Designing an antibody Fv against a bacterial Imm33-like domain-containing protein

The target is a bacterial Imm33-like domain-containing protein: MQNAARTLPNARQKQTCDKYQLPQHPPEDMVAIALDTLQSSPIYGTRIALPENGTISWFIHCGEHSSESGFYQALHTCHLEDTLPEVVPYLFLPEGTKFIIDRAGYEDVWTDETE

The starting Fv, with each chain numbered sequentially, is: VH: EVQLVESGGGLVQPGGSLRLSCAASGFTLGWENMNWVRQAPGKGLEWVGEINFKPRDGTTHYAESVKGRFTISRDDSKNSLYLQMNSLKTEDTAVYYCARLNDLSVSASEEEMYKSPWGQGTTVTVSS VL: DIVMTQTPLSLSVTPGQPASISCKSSQSLPNILGKTSLNWVLQKPGQSPQRLIYEASNRASGVPDRFSGSGSGTDFTLKISRVEAEDVGVYYCMQSYKGVTFGQGTKLEIK

Modelled complex:
Amino acid sequence: MQNAARTLPNARQKQTCDKYQLPQHPPEDMVAIALDTLQSSPIYGTRIALPENGTISWFIHCGEHSSESGFYQALHTCHLEDTLPEVVPYLFLPEGTKFIIDRAGYEDVWTDETE
Amino acid sequence: EVQLVESGGGLVQPGGSLRLSCAASGFTLGWENMNWVRQAPGKGLEWVGEINFKPRDGTTHYAESVKGRFTISRDDSKNSLYLQMNSLKTEDTAVYYCARLNDLSVSASEEEMYKSPWGQGTTVTVSS
Amino acid sequence: DIVMTQTPLSLSVTPGQPASISCKSSQSLPNILGKTSLNWVLQKPGQSPQRLIYEASNRASGVPDRFSGSGSGTDFTLKISRVEAEDVGVYYCMQSYKGVTFGQGTKLEIK
Repeated sequence: MQNAARTLPNARQKQTCDKYQLPQHPPEDMVAIALDTLQSSPIYGTRIALPENGTISWFIHCGEHSSESGFYQALHTCHLEDTLPEVVPYLFLPEGTKFIIDRAGYEDVWTDETE
Repeated sequence: EVQLVESGGGLVQPGGSLRLSCAASGFTLGWENMNWVRQAPGKGLEWVGEINFKPRDGTTHYAESVKGRFTISRDDSKNSLYLQMNSLKTEDTAVYYCARLNDLSVSASEEEMYKSPWGQGTTVTVSS
Repeated sequence: DIVMTQTPLSLSVTPGQPASISCKSSQSLPNILGKTSLNWVLQKPGQSPQRLIYEASNRASGVPDRFSGSGSGTDFTLKISRVEAEDVGVYYCMQSYKGVTFGQGTKLEIK
């Protein structure tokens, strides 16, 4: 599958970064997503900081989190439009960003301070 | 090139302790879920435990047969994984491997994720 | 814990003939968007284990196409279409859905 647009944000992705006055940072080709949780609410996203050439920074789950090692699966980022379109506007937010959203308009976006 | 090298095995009496090490090269160990697996002489593979990568807590989980006796830890400055084994029993006699077994990797490409190496193993013998 | 049960535990095959190994899990391994966390691992004599199959049916890089995996739910199969001498060893199914657990292993020998 071609992921030709991943280096350029769409209008909603640009608007999201502008709203929070954050720089645009293209997502990797893959995200980590808890595919068993997609019917739950709210939707949580965390973009971790990775070493150079890291392959997955976005971690997405819905509802209750689990520490079990099989909780997250890798998914091609381009499949999010069909799989969990609600997160797509947030994908260009920079490393260190977290969000909580729901399907009814709730939105909380912030960044963590690092030491 | 990705490598895992286990060390620290040896002969120990029942009730004793031993610390195994696993040195990783070619990737940053702290960004991966890591596992210990053992194989008793003439037997199959048995999962011992895991440690989650550090951005996701570094939580540990253990097989019931070793809970309370074994502890997994890592040292990021040495890119190394450890297995502290206490109150050893003869049933713990095995070759011990460290391995990257989980489906998710934050430091490897999708293709490399499932080609993950095992180390060569280190032998622990628990005998009177 | 999810228990993985393999059959047969031992298999002796004439070179060039097919081989089939069955693996059953004690609970269903879901197929979520084409991803089922079921793996096949080979340990050749004197060697460390290596992954052959991931996501039930995908061959790891460098694995010959005579190896194929199939199955869903609780029932999984590894097939070797034409066994070669280099295929000798012990084959394990391994689930990676909730923790990691291995089947008992199937020893493949050349007749």

Every structure and every effect on binding described here is predicted by computation, not measured.

The first mutant has leucine in place of heavy-chain Phe53 and aspartate in place of heavy-chain Pro55, and it is predicted to bind worse than its parent, the starting design. These CDR-H2 residues originally rest against target Phe59 and Ile48, respectively. The mutant cannot be placed reliably, but losing an aromatic ring and adding a charge probably suits this greasy patch poorly.

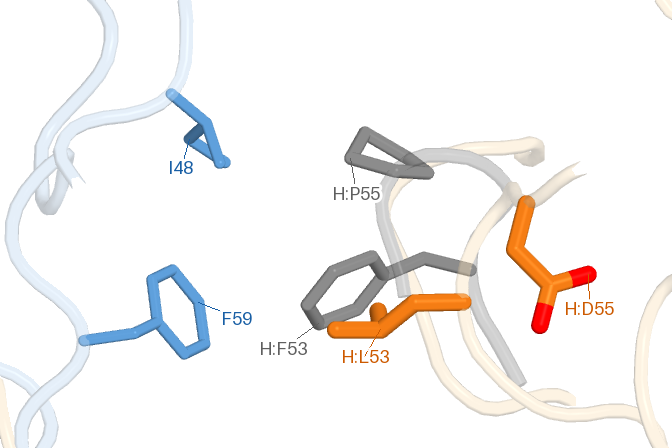
Heavy-chain Leu53 and Asp55 are overlaid on the parent's pose near target Ile48 and Phe59, with old side chains gray, new ones orange and target residues blue. Throughout, dashed lines are the polar contacts of just the one model drawn; the text counts only contacts that most of the models share.

With glycine in place of heavy-chain Arg56 and proline in place of heavy-chain Glu110, the design ranks far lower and has no dependable bound structure. In the parent, Arg56 lies against target Tyr72, and Glu110 in CDR-H3 hydrogen-bonds to target His76. Both side chains are lost and both loops may change in flexibility, so either mutation could be responsible.

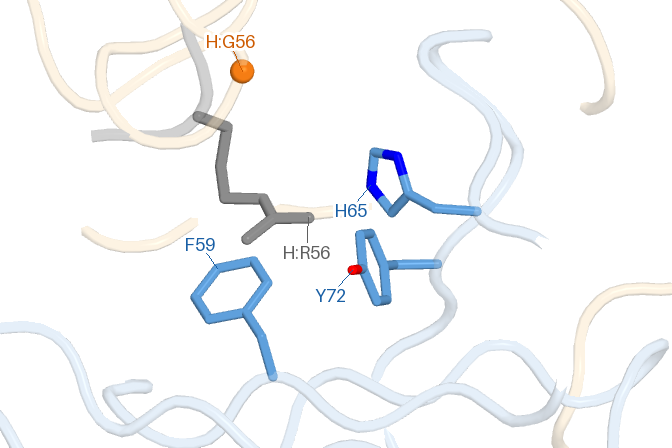
Heavy-chain Gly56 is overlaid on the parent's pose near target Phe59, His65 and Tyr72.

Valine in place of heavy-chain Leu104, with isoleucine in place of heavy-chain Val106, is predicted to weaken binding greatly. In the parent's CDR-H3, Leu104 covers target Ala32 and Ala74, while Val106 meets target Phe59 and hydrogen-bonds through its backbone to target Thr55. The mutant's placement is uncertain, but since both mutations stay hydrophobic, shape seems to matter here.

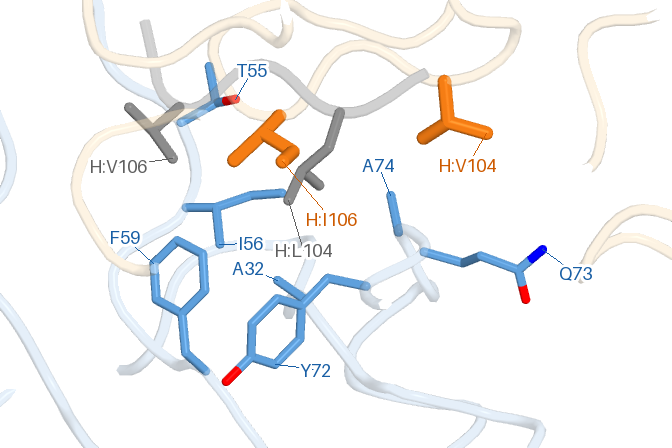
Heavy-chain Val104 and Ile106 are shown with target Ala32, Thr55, Phe59 and Ala74.

Next come asparagine in place of heavy-chain Glu50 and alanine in place of light-chain Lys98. By the model, this mutant is far less likely to bind, and no clear pose emerges. In the parent, Glu50 hydrogen-bonds to target Ser69, and Lys98 only grazes target Glu68. The shorter asparagine may not reach, and alanine may give up some charge attraction.

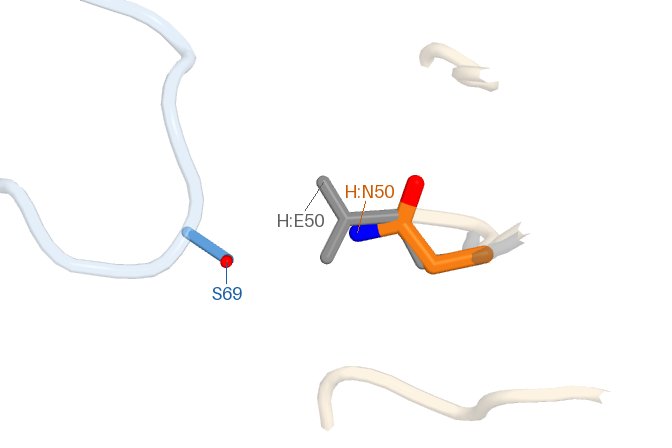
Heavy-chain Asn50 is overlaid on the parent's pose beside target Ser69.

A mutant with asparagine in place of heavy-chain Ser105 and aspartate in place of heavy-chain Ser109 ranks far lower. Ser105 normally hydrogen-bonds to target Thr55 through its backbone, and Ser109 just brushes the same residue. Larger side chains could disturb the shape of CDR-H3, though there is no trustworthy mutant complex to confirm it.

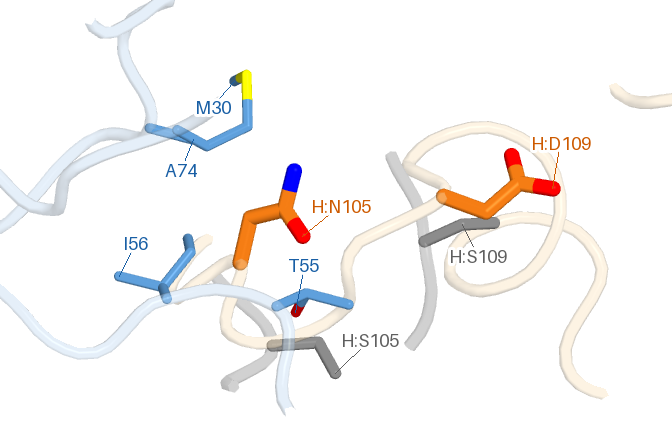
Heavy-chain Asn105 and Asp109 are overlaid on the parent's pose near target Met30, Thr55, Ile56 and Ala74.

Serine in place of heavy-chain Glu110, on its own, is predicted to bind far worse. The parent's glutamate hydrogen-bonds to target His76, whereas the mutant finds no convincing pose. This suggests that glutamate's reach or charge matters, and its loss could also account for the earlier result with proline.

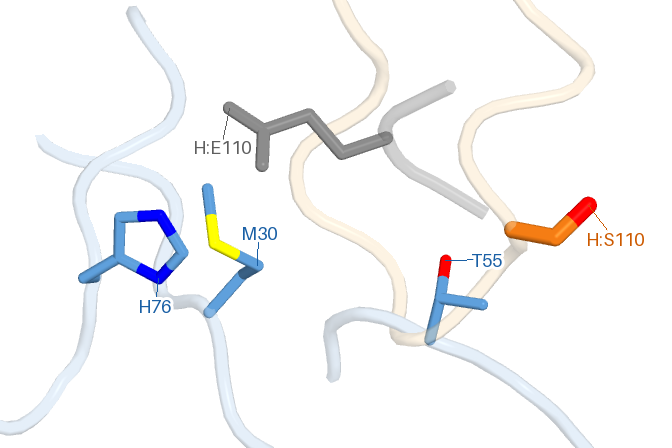
Heavy-chain Ser110 is overlaid on the parent's pose near target Met30, Thr55 and His76.

Still on the starting design, leucine in place of heavy-chain Asn52 is predicted to strengthen binding. This CDR-H2 position trades a hydrogen bond to the backbone of target Ser67 for packing against target Ser69, and heavy-chain Leu104 gains contact with target Tyr72. A snug fit may be worth more here than the polar bond. This mutant becomes the parent.

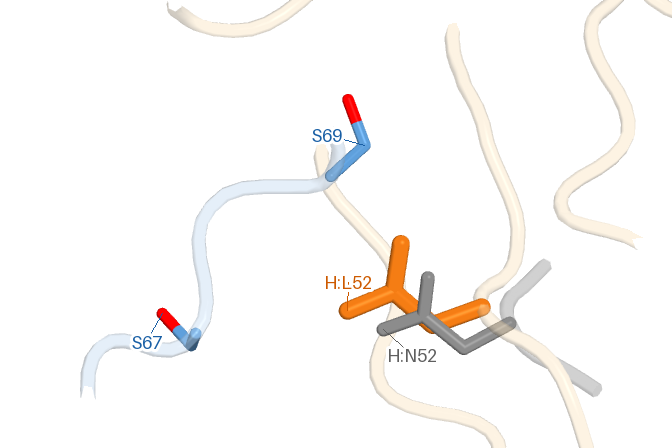
Leucine in place of heavy-chain Asn52 is shown with target Ser67 and Ser69.

Phenylalanine in place of heavy-chain Val106, together with isoleucine in place of light-chain Lys35, ranks far lower and leaves the binding mode unresolved. In this parent, Val106 fits against target Ile56 and Phe59 and pairs backbones with target Thr55, while Lys35 hardly reaches target Ala74. The large ring may crowd that backbone pairing, although losing the lysine could also contribute.

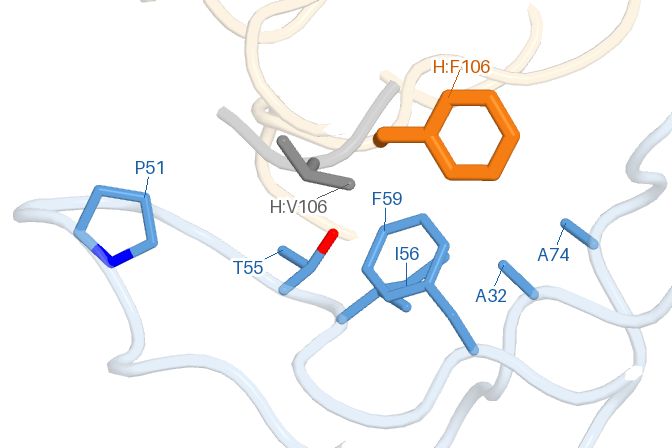
Phenylalanine in place of heavy-chain Val106 is shown with target Pro51, Thr55, Ile56 and Phe59.

With glutamine in place of heavy-chain Ser107 and histidine in place of light-chain Gly99, the Fv is predicted to bind better. Ser107 skims target Asn53 and Gly54, and glutamine extends that light contact to Pro51 and Thr55. In CDR-L3, the glycine's faint contacts give way to a hydrogen bond from the histidine's backbone to target Glu68. Light-chain Ile32 and Tyr97 also gain packing against target Asp36, and light-chain Lys35 against target Leu35, while heavy-chain Leu104 leaves target Tyr72. The light chain may be seated better, but neither mutation can take sole credit. Both carry forward.

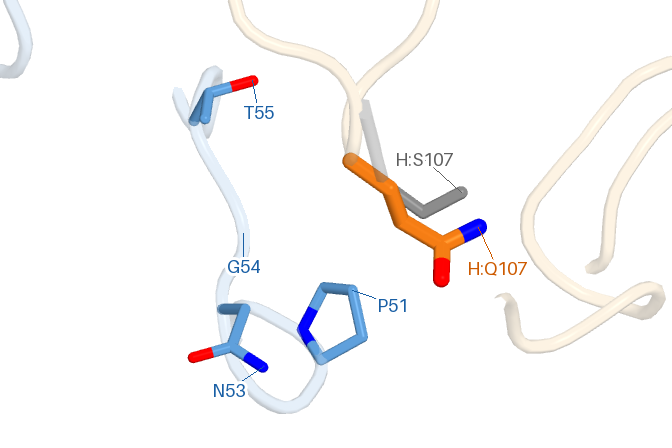
Glutamine in place of heavy-chain Ser107 is shown with target Pro51, Asn53, Gly54 and Thr55.

Lysine in place of heavy-chain Glu110, plus phenylalanine in place of light-chain Tyr97, is predicted to weaken binding sharply. The parent's Glu110 contacts target Met30 and hydrogen-bonds to target His76, and Tyr97 hydrogen-bonds to target Asp36. The mutant, which has no reliable pose, reverses a charge and removes a hydroxyl. Given the serine result at position 110, losing glutamate is the likelier cause.

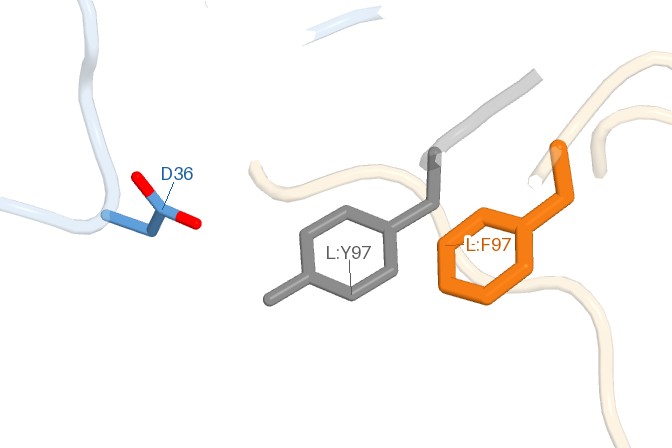
Phenylalanine in place of light-chain Tyr97 is shown with target Asp36.

Glutamine in place of heavy-chain Arg56 and tyrosine in place of light-chain Leu33 make the design more likely to bind, by the model. Glutamine keeps arginine's contact with target Tyr72 and its hydrogen bond to the target's Ser66 backbone, and it also bonds to the Glu68 backbone. In CDR-L1, leucine only rests on target Thr83, whereas tyrosine hydrogen-bonds to it and lies against target Leu75 and His79. Both side chains appear to suit surfaces that mix polar and nonpolar groups, though their effects cannot be separated.

Elsewhere in the heavy chain, Pro55 gains contact with target Phe59, Thr59 meets target Ser67, and His61 switches from packing against Ser67 to bonding with its backbone. Heavy-chain Leu52 and Glu110 lose their packing against target Ser69 and Met30, respectively. This mutant is now the parent.

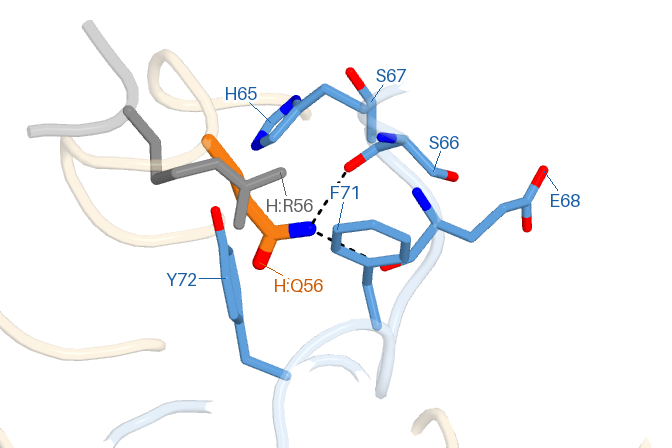
Glutamine in place of heavy-chain Arg56 is shown with target Ser66, Glu68 and Tyr72.

Asparagine in place of heavy-chain Glu50, now with tyrosine in place of heavy-chain Pro55, ranks lower. Asparagine loses the hydrogen bond to target Ser69, and tyrosine contacts target Ile48 where proline met Phe59. The Fv shifts, so that heavy-chain Leu52 and Gln56 gain contacts along the target's His65 to Ser69 stretch while heavy-chain Thr59 and His61 lose contacts there. The missing bond, the added bulk or both may explain the drop.

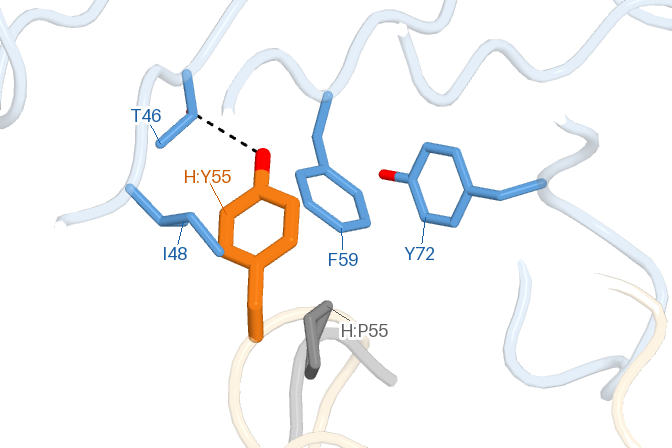
Tyrosine in place of heavy-chain Pro55 is shown with target Thr46, Ile48, Phe59 and Tyr72.

Threonine in place of light-chain Tyr97 leaves predicted binding about the same. The hydrogen bond to target Asp36 disappears, and threonine makes only glancing contact with target Gly70, so that bond seems dispensable in this design. The parent keeps its tyrosine.

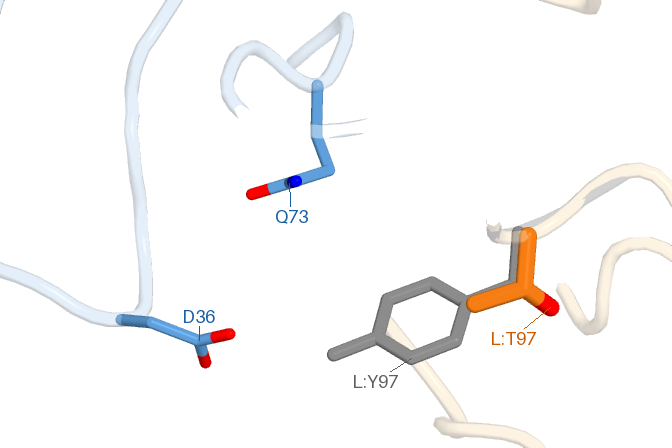
Threonine in place of light-chain Tyr97 is shown with target Asp36 and Gln73.

Glutamate in place of heavy-chain Gln56 ranks about level with the parent and is not kept. It stays against target Tyr72 but exchanges the bonds to the target's Ser66 and Glu68 backbone for one to His65. Light-chain Tyr97 gains contact with target Gln73, while heavy-chain Trp31 and Val106 lose contact with target Ile48 and Pro51, respectively. These changes may roughly cancel.

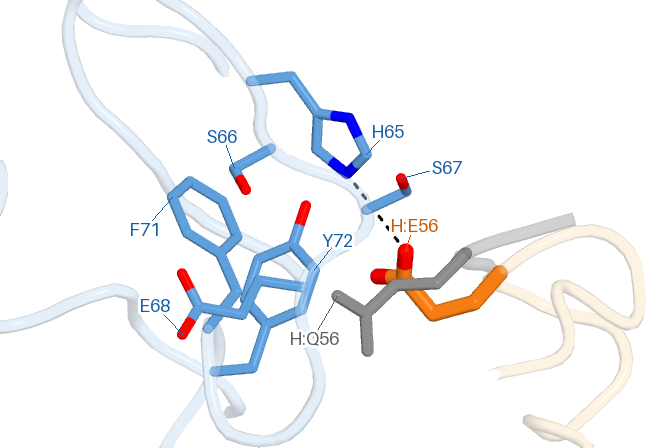
Glutamate in place of heavy-chain Gln56 is shown with target His65, Ser66, Glu68 and Tyr72.

The best design carries heavy-chain Leu52, Gln56 and Gln107 with light-chain Tyr33 and His99. It ranks far higher than the start and has a confidently modelled interface: VH: EVQLVESGGGLVQPGGSLRLSCAASGFTLGWENMNWVRQAPGKGLEWVGEILFKPQDGTTHYAESVKGRFTISRDDSKNSLYLQMNSLKTEDTAVYYCARLNDLSVQASEEEMYKSPWGQGTTVTVSS VL: DIVMTQTPLSLSVTPGQPASISCKSSQSLPNIYGKTSLNWVLQKPGQSPQRLIYEASNRASGVPDRFSGSGSGTDFTLKISRVEAEDVGVYYCMQSYKHVTFGQGTKLEIK

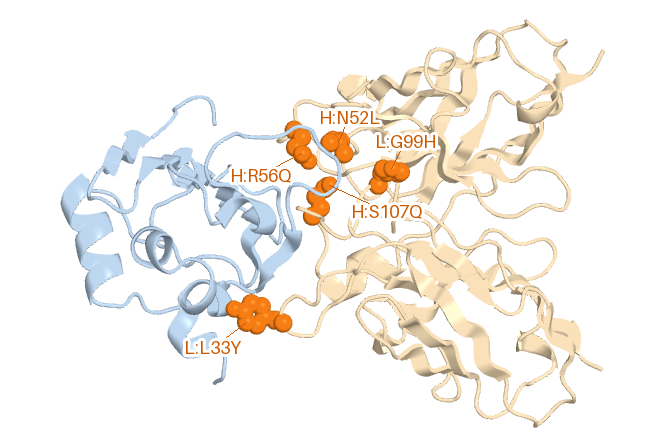
The whole final complex is shown with the target pale blue, the Fv pale orange and the mutated side chains as orange spheres.

Against this target, the predictions favor a closely fitted hydrophobic center. Heavy-chain Leu104 covers target Ala32, Tyr72 and Ala74, heavy-chain Phe53, Pro55 and Val106 gather around target Phe59, and the CDR-H3 backbone hydrogen-bonds to target Thr55.

Around that center, they favor polar side chains with reach: glutamate at heavy-chain 50 for target Ser69, glutamine or glutamate at heavy-chain 56 beside target Tyr72, and tyrosine at light-chain 33 for target Leu75, His79 and Thr83. Leucine is preferred to asparagine at heavy-chain 52, while light-chain 97 accepts tyrosine or threonine. Heavy-chain Glu110 looks worth keeping, although the best design's contacts do not show why, since light-chain Lys35 supplies the bond to target His76 there.

The model argues against replacing heavy-chain Glu110 and, on the weaker evidence of paired mutations, against shortening heavy-chain Glu50, adding charge or bulk at heavy-chain 55, or reshaping heavy-chain 104 to 106, even conservatively.